# Mutating a nanobody against an ArnR1-like winged helix-turn-helix protein

This site on the ArnR1-like winged helix-turn-helix domain-containing protein is crowded with charge. A helix presents glutamates alongside lysines and an arginine, and the neighbouring strands mix more lysines with valines. A binder must cover the scattered nonpolar surface while finding partners for the polar groups it takes out of water.

Target sequence: MRRRSYIDVLVEILNEALNGCTKTRLIYRCNLNYQSSKRHLNKLLNARLLVKVKQTSNNATLYKTSEKGKELLQVLRRAKRLISG

Starting nanobody (VHH): QLQLVESGGGLVQAGGSMRLSCAASGFTGYVYIGWHRQAPGKQRELVAKITFIGIYYDDSVKGRFTISRDNTKNTVYLQMNSLKVEDTAVYYCAAIDEISGWLETYWGQGTQVTVSS

Structure prediction before any mutation:
Amino acid sequence: MRRRSYIDVLVEILNEALNGCTKTRLIYRCNLNYQSSKRHLNKLLNARLLVKVKQTSNNATLYKTSEKGKELLQVLRRAKRLISG
Amino acid sequence: QLQLVESGGGLVQAGGSMRLSCAASGFTGYVYIGWHRQAPGKQRELVAKITFIGIYYDDSVKGRFTISRDNTKNTVYLQMNSLKVEDTAVYYCAAIDEISGWLETYWGQGTQVTVSS
Repeated sequence: MRRRSYIDVLVEILNEALNGCTKTRLIYRCNLNYQSSKRHLNKLLNARLLVKVKQTSNNATLYKTSEKGKELLQVLRRAKRLISG
Repeated sequence: QLQLVESGGGLVQAGGSMRLSCAASGFTGYVYIGWHRQAPGKQRELVAKITFIGIYYDDSVKGRFTISRDNTKNTVYLQMNSLKVEDTAVYYCAAIDEISGWLETYWGQGTQVTVSS
């Protein structure tokens, strides 16, 4: 029996952040605990799968799925289709 | 430090063809490059872009426009065939650079394309 992978969690975060999302909202929406969220978010930022954006209406920092992150999602979607087809 | 310079625009009759070029300099890594256009009184819209795994075209230009890249010259091209009056706009090259960990978008100065009937 295969466990839910580290990749599955990262994909969930990338999907949630497609249009930009606060850190708190990401943690809540992805059902992360505080410690694991810190590690997952740092990993995604370091890999440039997430990037930071300043909101123009205020100075808040949003986490947004990067162009590289969107391509990873597309690749994983194609790979899933090949496995199931 | 990243610069994008468009060229190749001008006046062309409907049904004609035109090739735009975007010369890029100052890159420190891979960037996502595309073409946008803005008609008078309208919002800037994405026309075509090259990503690592594919190419996107707006539905209004599919089959008529082709985007390509020459990595040896750091240049991106937009071949525009079967031009229509509706294609009249200022065309901008845009690059998305994410190497810093922040979203950075760069624009060229724009090149006018005018399609006359």

Every structure and binding outcome described here is computed, not measured. Numbering runs sequentially along each chain and follows no antibody scheme. Each step mutates the template, meaning the best design so far. At the start, the binder's CDR1 and CDR2 face the target helix, while CDR3 reaches from that helix to a strand.

## Step 1: Ile99Ser

Assuming the binder acquires Ile99Ser, the complex is predicted to be more stable. This CDR3 residue hydrogen-bonds to target Arg48 through its backbone in both versions, and binder Ile53 loses its packing against target Val75. These contacts do not explain the gain, though serine may suit a position where isoleucine has nothing on the target to pack against. The variant becomes the template.

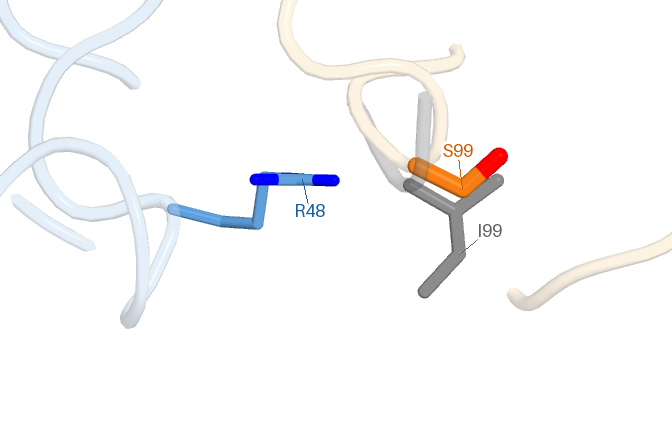
Ile99Ser beside target Arg48, with the old side chain in gray, the new one in orange and the target in blue. Only one of the repeated predictions is pictured each time, with dashes for its possible hydrogen bonds; the discussion ignores those that don't recur across predictions.

## Step 2: Phe52His and Trp102Glu

The predicted outcome of Phe52His with Trp102Glu is a large loss of engagement. In the template, the backbone of CDR2's Phe52 bonds to target Glu71, and CDR3's Trp102 lies across target Lys52, Val53, Lys54 and Thr61. The variant cannot be placed reliably. Swapping a broad ring for a carboxylate is a plausible cause, but neither mutation is tested alone. Both are dropped.

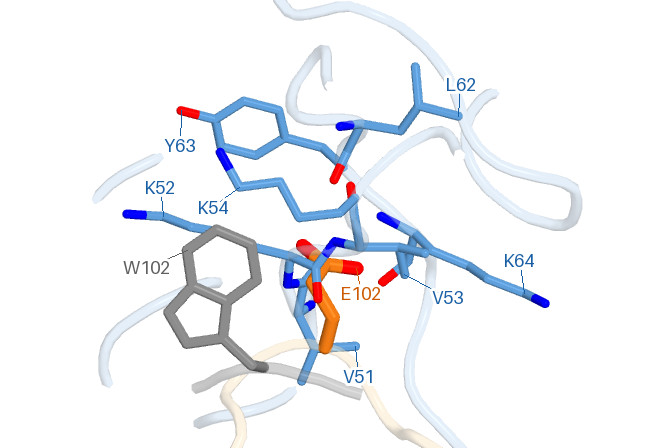
Trp102Glu, overlaid on the template's pose, near target Lys52, Val53 and Lys54.

## Step 3: Thr51His and Glu98Asn

Provided Thr51His and Glu98Asn are present, the binder's hold is expected to loosen sharply. Thr51 in CDR2 packs against and hydrogen-bonds to target Glu71. Glu98 in CDR3 rests on target Val51, Ser66 and Glu67, bonding to the backbone of the last. No dependable pose emerges for the variant, so crowding by histidine and the shorter reach of asparagine are only possible explanations. The template stays.

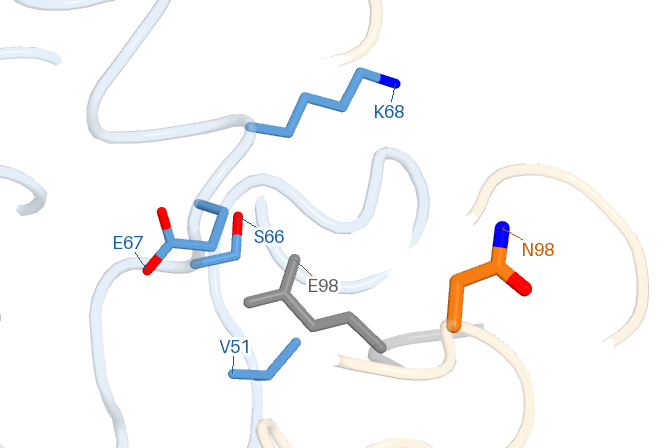
Glu98Asn, overlaid on the template's pose, with target Val51, Ser66, Glu67 and Lys68.

## Step 4: Ile53Asn and Ser99Glu

Of the template and the variant carrying Ile53Asn and Ser99Glu, the better predicted binder is the template. In CDR2, Asn53 still packs against target Glu71 but trades a backbone bond to it for side-chain bonds to Glu71 and Gln74. Binder Phe52 gains packing on that glutamate, and Glu99 keeps the backbone bond to target Arg48. The added polar groups may cost more to desolvate than they repay. Neither mutation is kept.

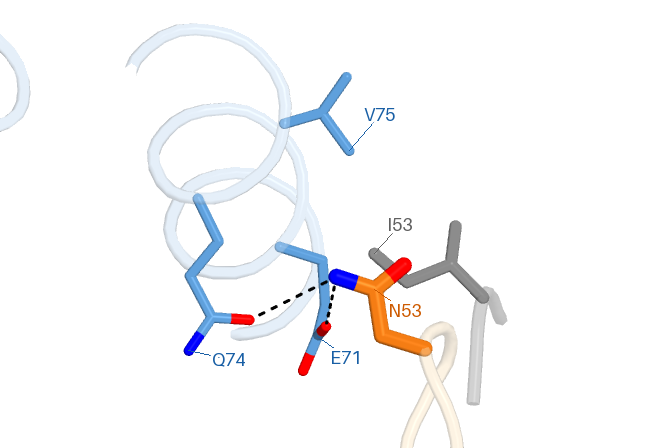
Ile53Asn with target Glu71, Gln74 and Val75.

## Step 5: Gly54Phe and Ser100Thr

With Gly54Phe and Ser100Thr, the modelled complex is more stable. Gly54 in CDR2 only grazes target Glu71, whereas phenylalanine spreads along the helix over Glu71, Gln74, Val75 and Arg78. CDR3 position 100 hardly reaches target Arg48 with either residue. The ring probably helps by covering the valine and the aliphatic stems of its polar neighbours, although this step does not separate the two mutations. Both enter the template.

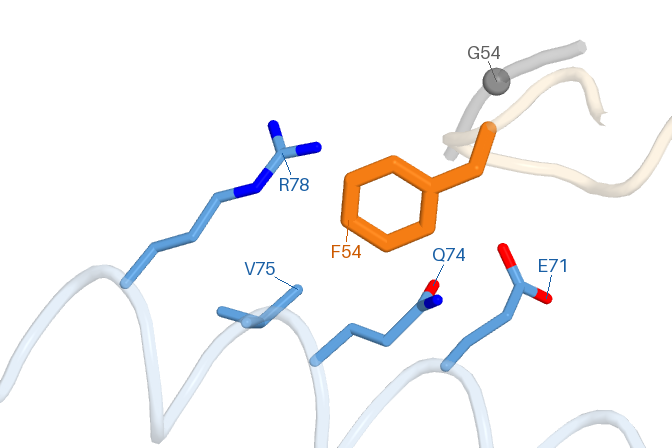
Gly54Phe with target Glu71, Gln74, Val75 and Arg78.

## Step 6: Tyr32Asn and Thr100Asp

For Tyr32Asn with Thr100Asp, the computed outcome is a severe loss. Tyr32 in CDR1 leans on target Glu67 and hydrogen-bonds to Glu71, while binder Thr100 sits at the fringe by target Arg48. The variant has no trustworthy pose. Losing the ring, adding a negative charge or both could be responsible, and the template is unchanged.

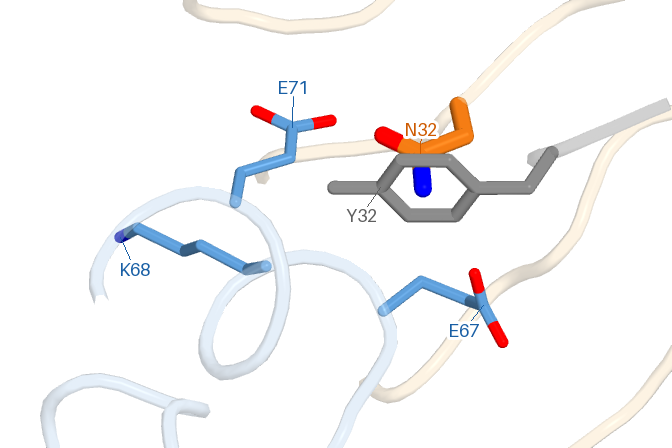
Tyr32Asn with target Glu67, Lys68 and Glu71.

## Step 7: Leu103Gly

With Leu103Gly present, the predicted hold loosens greatly. This CDR3 position keeps its backbone pairing with target Lys52 but no longer covers Val53, and a new bond from binder Glu98 to the backbone of target Lys68 does not compensate. Leucine probably supplies nonpolar contact and also steadies a segment that glycine leaves flexible. It stays in the template.

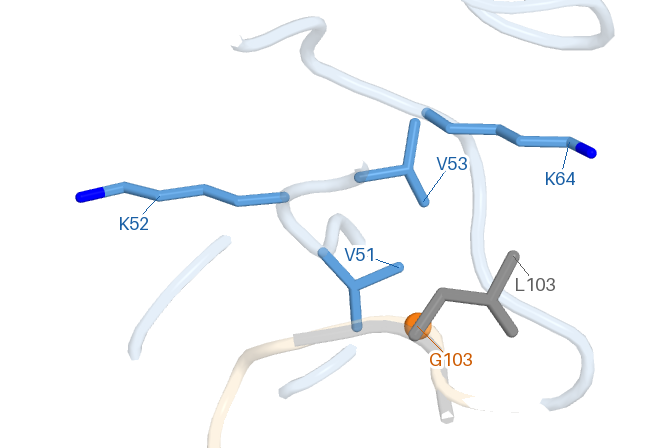
Leu103Gly with target Val51, Lys52, Val53 and Lys64.

## Step 8: Tyr32Asn

Between the template and the Tyr32Asn variant, the predictions favor the template by a wide margin. Asparagine still touches target Glu67 but lacks tyrosine's hydrogen bond to Glu71, presumably because it is too short to span both. This mutation alone could therefore account for a large loss in step 6, leaving the effect of Thr100Asp unknown. Tyr32 is retained.

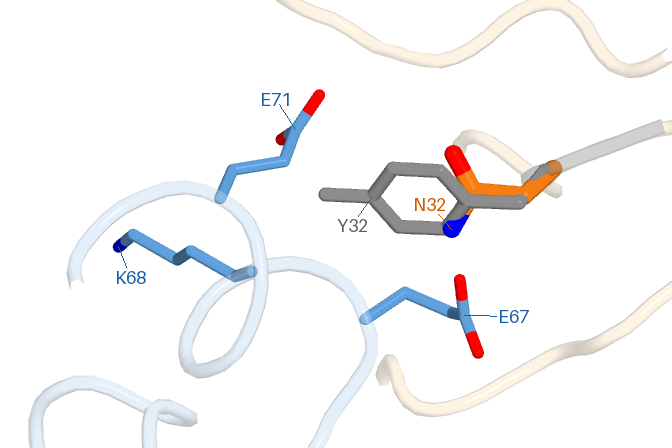
Tyr32Asn beside target Glu67, Lys68 and Glu71.

## Step 9: Ile96Arg

If the binder acquires Ile96Arg, the complex is expected to be less stable. Both residues pack against target Glu67 from CDR3. Arginine adds a salt bridge to it, but also brings positive charge close to target Lys70. Repulsion and the cost of burying a charge may outweigh the new pairing, and the template keeps isoleucine.

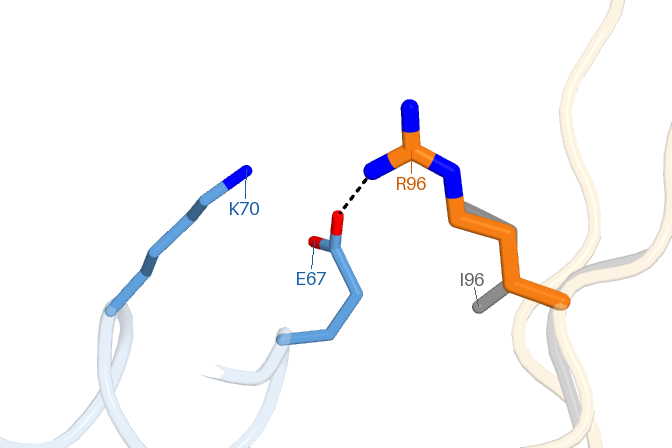
Ile96Arg with target Glu67 and Lys70.

## Step 10: Gly101Asn

The outcome of Gly101Asn is a large loss in predicted engagement. The CDR3 backbone still pairs with target Lys52, and target Arg48 gains hydrogen bonds from the asparagine and from the backbone of binder Thr100. The contacts leave the loss unexplained. The loop may need a shape that glycine adopts more easily, and the mutation is set aside.

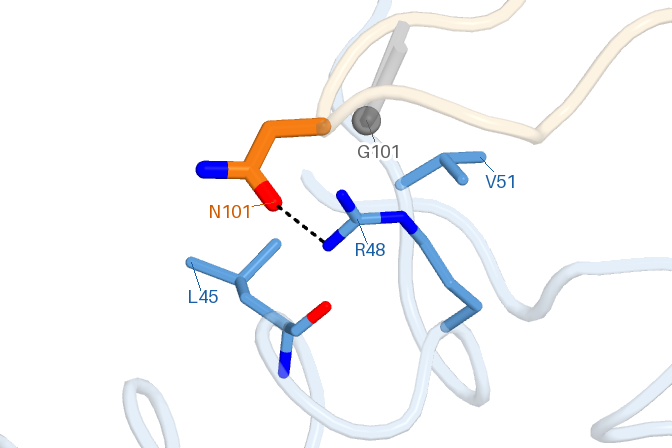
Gly101Asn with target Leu45, Arg48 and Val51.

## Step 11: Tyr32Trp

Provided Tyr32Trp is present, the modelled hold stays about the same. Tryptophan gives up the hydrogen bond to target Glu71 but lies against Glu67, Lys68 and Glu71, while binder Thr51 loses its packing on the last. Together with step 8, this suggests that a large ring spanning this patch matters more than the particular hydrogen bond. The template keeps tyrosine.

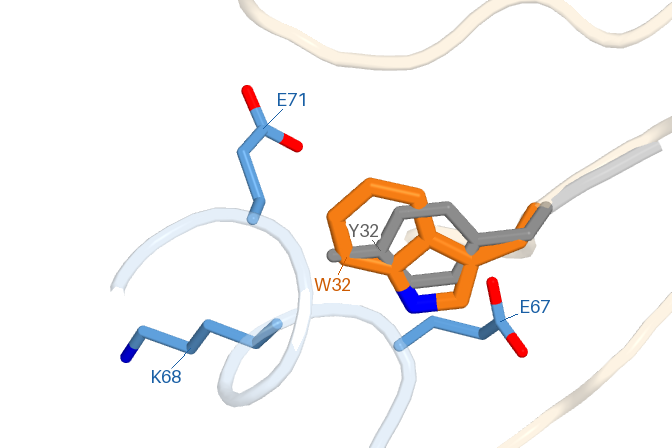
Tyr32Trp with target Glu67, Lys68 and Glu71.

## Step 12: Glu98Tyr

Of the template and the Glu98Tyr variant, the template is by far the better predicted binder. Tyrosine removes a like-charge approach to target Glu67 and keeps the bond to its backbone, but its packing shifts from Glu67 to target Arg48, where it also gains a backbone bond. Elsewhere, binder Thr51 stops packing on target Glu71, and binder Phe54 on target Gln74 and Val75. The bulky ring may push CDR2 out of position. Glu98 stays.

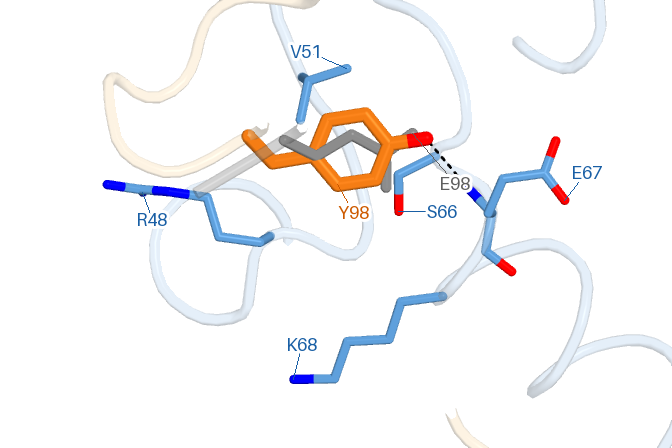
Glu98Tyr with target Arg48, Val51, Ser66, Glu67 and Lys68.

## Step 13: Thr100Tyr

Assuming the binder takes on Thr100Tyr, the computed complex is much less stable. Threonine only brushes target Arg48, and the variant yields no reliable pose, so the contacts offer no explanation. A large ring may disturb the shape of CDR3 even from the edge of the interface. The template keeps Thr100.

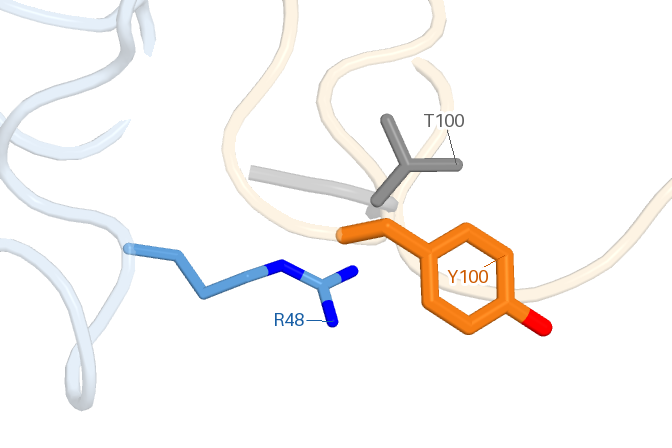
Thr100Tyr beside target Arg48.

## Step 14: Thr51Gly

The predicted outcome of Thr51Gly is an improvement. Glycine gives up threonine's hydrogen bond and nearly all its contact with target Glu71, but the backbone of binder Phe54 now bonds to that glutamate. Removing the side chain may let the CDR2 backbone settle around the carboxylate. This variant becomes the template.

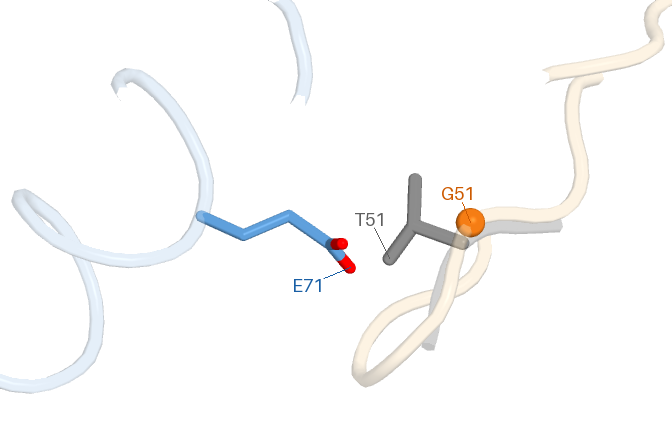
Thr51Gly beside target Glu71.

## Step 15: Phe54His

With Phe54His in place, the hold is predicted to loosen. Histidine keeps the backbone bond to target Glu71, and both touches and hydrogen-bonds to Gln74, but it loses the packing on Glu71, Val75 and Arg78. A polar bond seems a poor exchange for that broad coverage. The mutation is not kept.

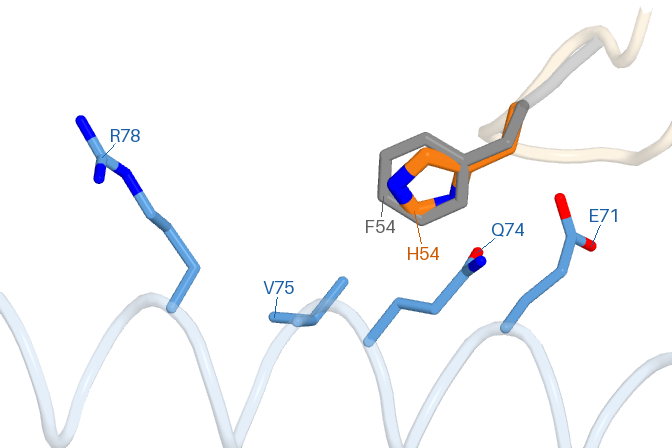
Phe54His with target Glu71, Gln74, Val75 and Arg78.

## Step 16: Phe54Val

Between the template and the Phe54Val variant, the better modelled binder is the template. Valine retains the backbone bond to target Glu71 and the packing on Glu71 and Gln74, but falls short of Val75 and Arg78. Binder Ile53 shifts its packing from target Glu71 to Val75. With step 15, this suggests that position 54 needs reach as well as nonpolar character. Phe54 stays.

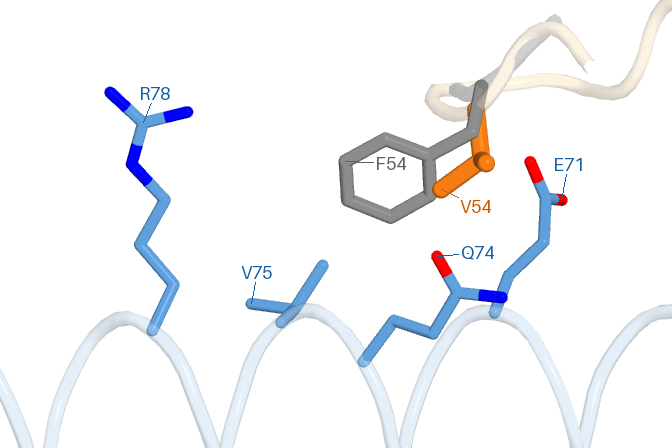
Phe54Val with target Glu71, Gln74, Val75 and Arg78.

## What the target asks of a binder

The best design is the template from step 14, carrying Thr51Gly, Gly54Phe, Ile99Ser and Ser100Thr. It is predicted to bind far better than the start, with a confidently modelled interface.

Final sequence: QLQLVESGGGLVQAGGSMRLSCAASGFTGYVYIGWHRQAPGKQRELVAKIGFIFIYYDDSVKGRFTISRDNTKNTVYLQMNSLKVEDTAVYYCAAIDESTGWLETYWGQGTQVTVSS

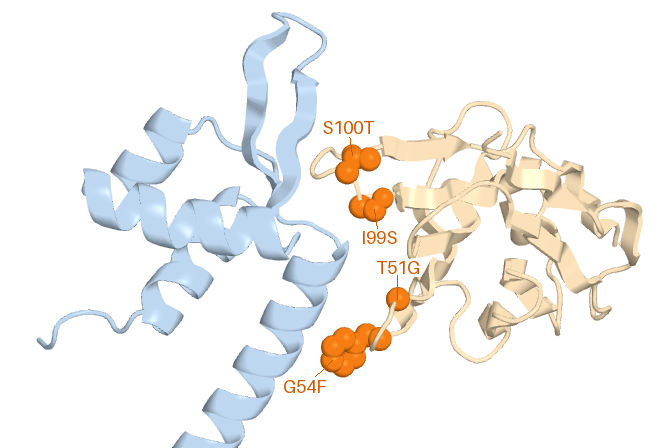
The whole final complex, with the target in pale blue, the binder in pale orange and side chains that differ from the start as orange spheres.

Along the target helix, the predictions favor a large nonpolar ring at binder position 54 and tyrosine or tryptophan at 32. They also favor glycine at 51, with the backbone of binder residues 52 to 54 bonding to target Glu71. Target Glu67 is met by a salt bridge from binder Lys49, which is never varied, and by packing from Ile96 and Glu98.

Along the strand, the favored binder pairs the backbones of its Gly101 and Leu103 with target Lys52, and covers the nearby surface with the large hydrophobic side chains of Trp102 and Leu103. Small polar residues suit binder positions 99 and 100.

The predictions disfavor shrinking binder positions 32, 54 or 103, adding bulk at 98, 100 or 101, and placing arginine at 96 near target Lys70. Despite the site's many charges, they tend to reward backbone hydrogen bonds and well-fitted packing over additional polar side-chain contacts.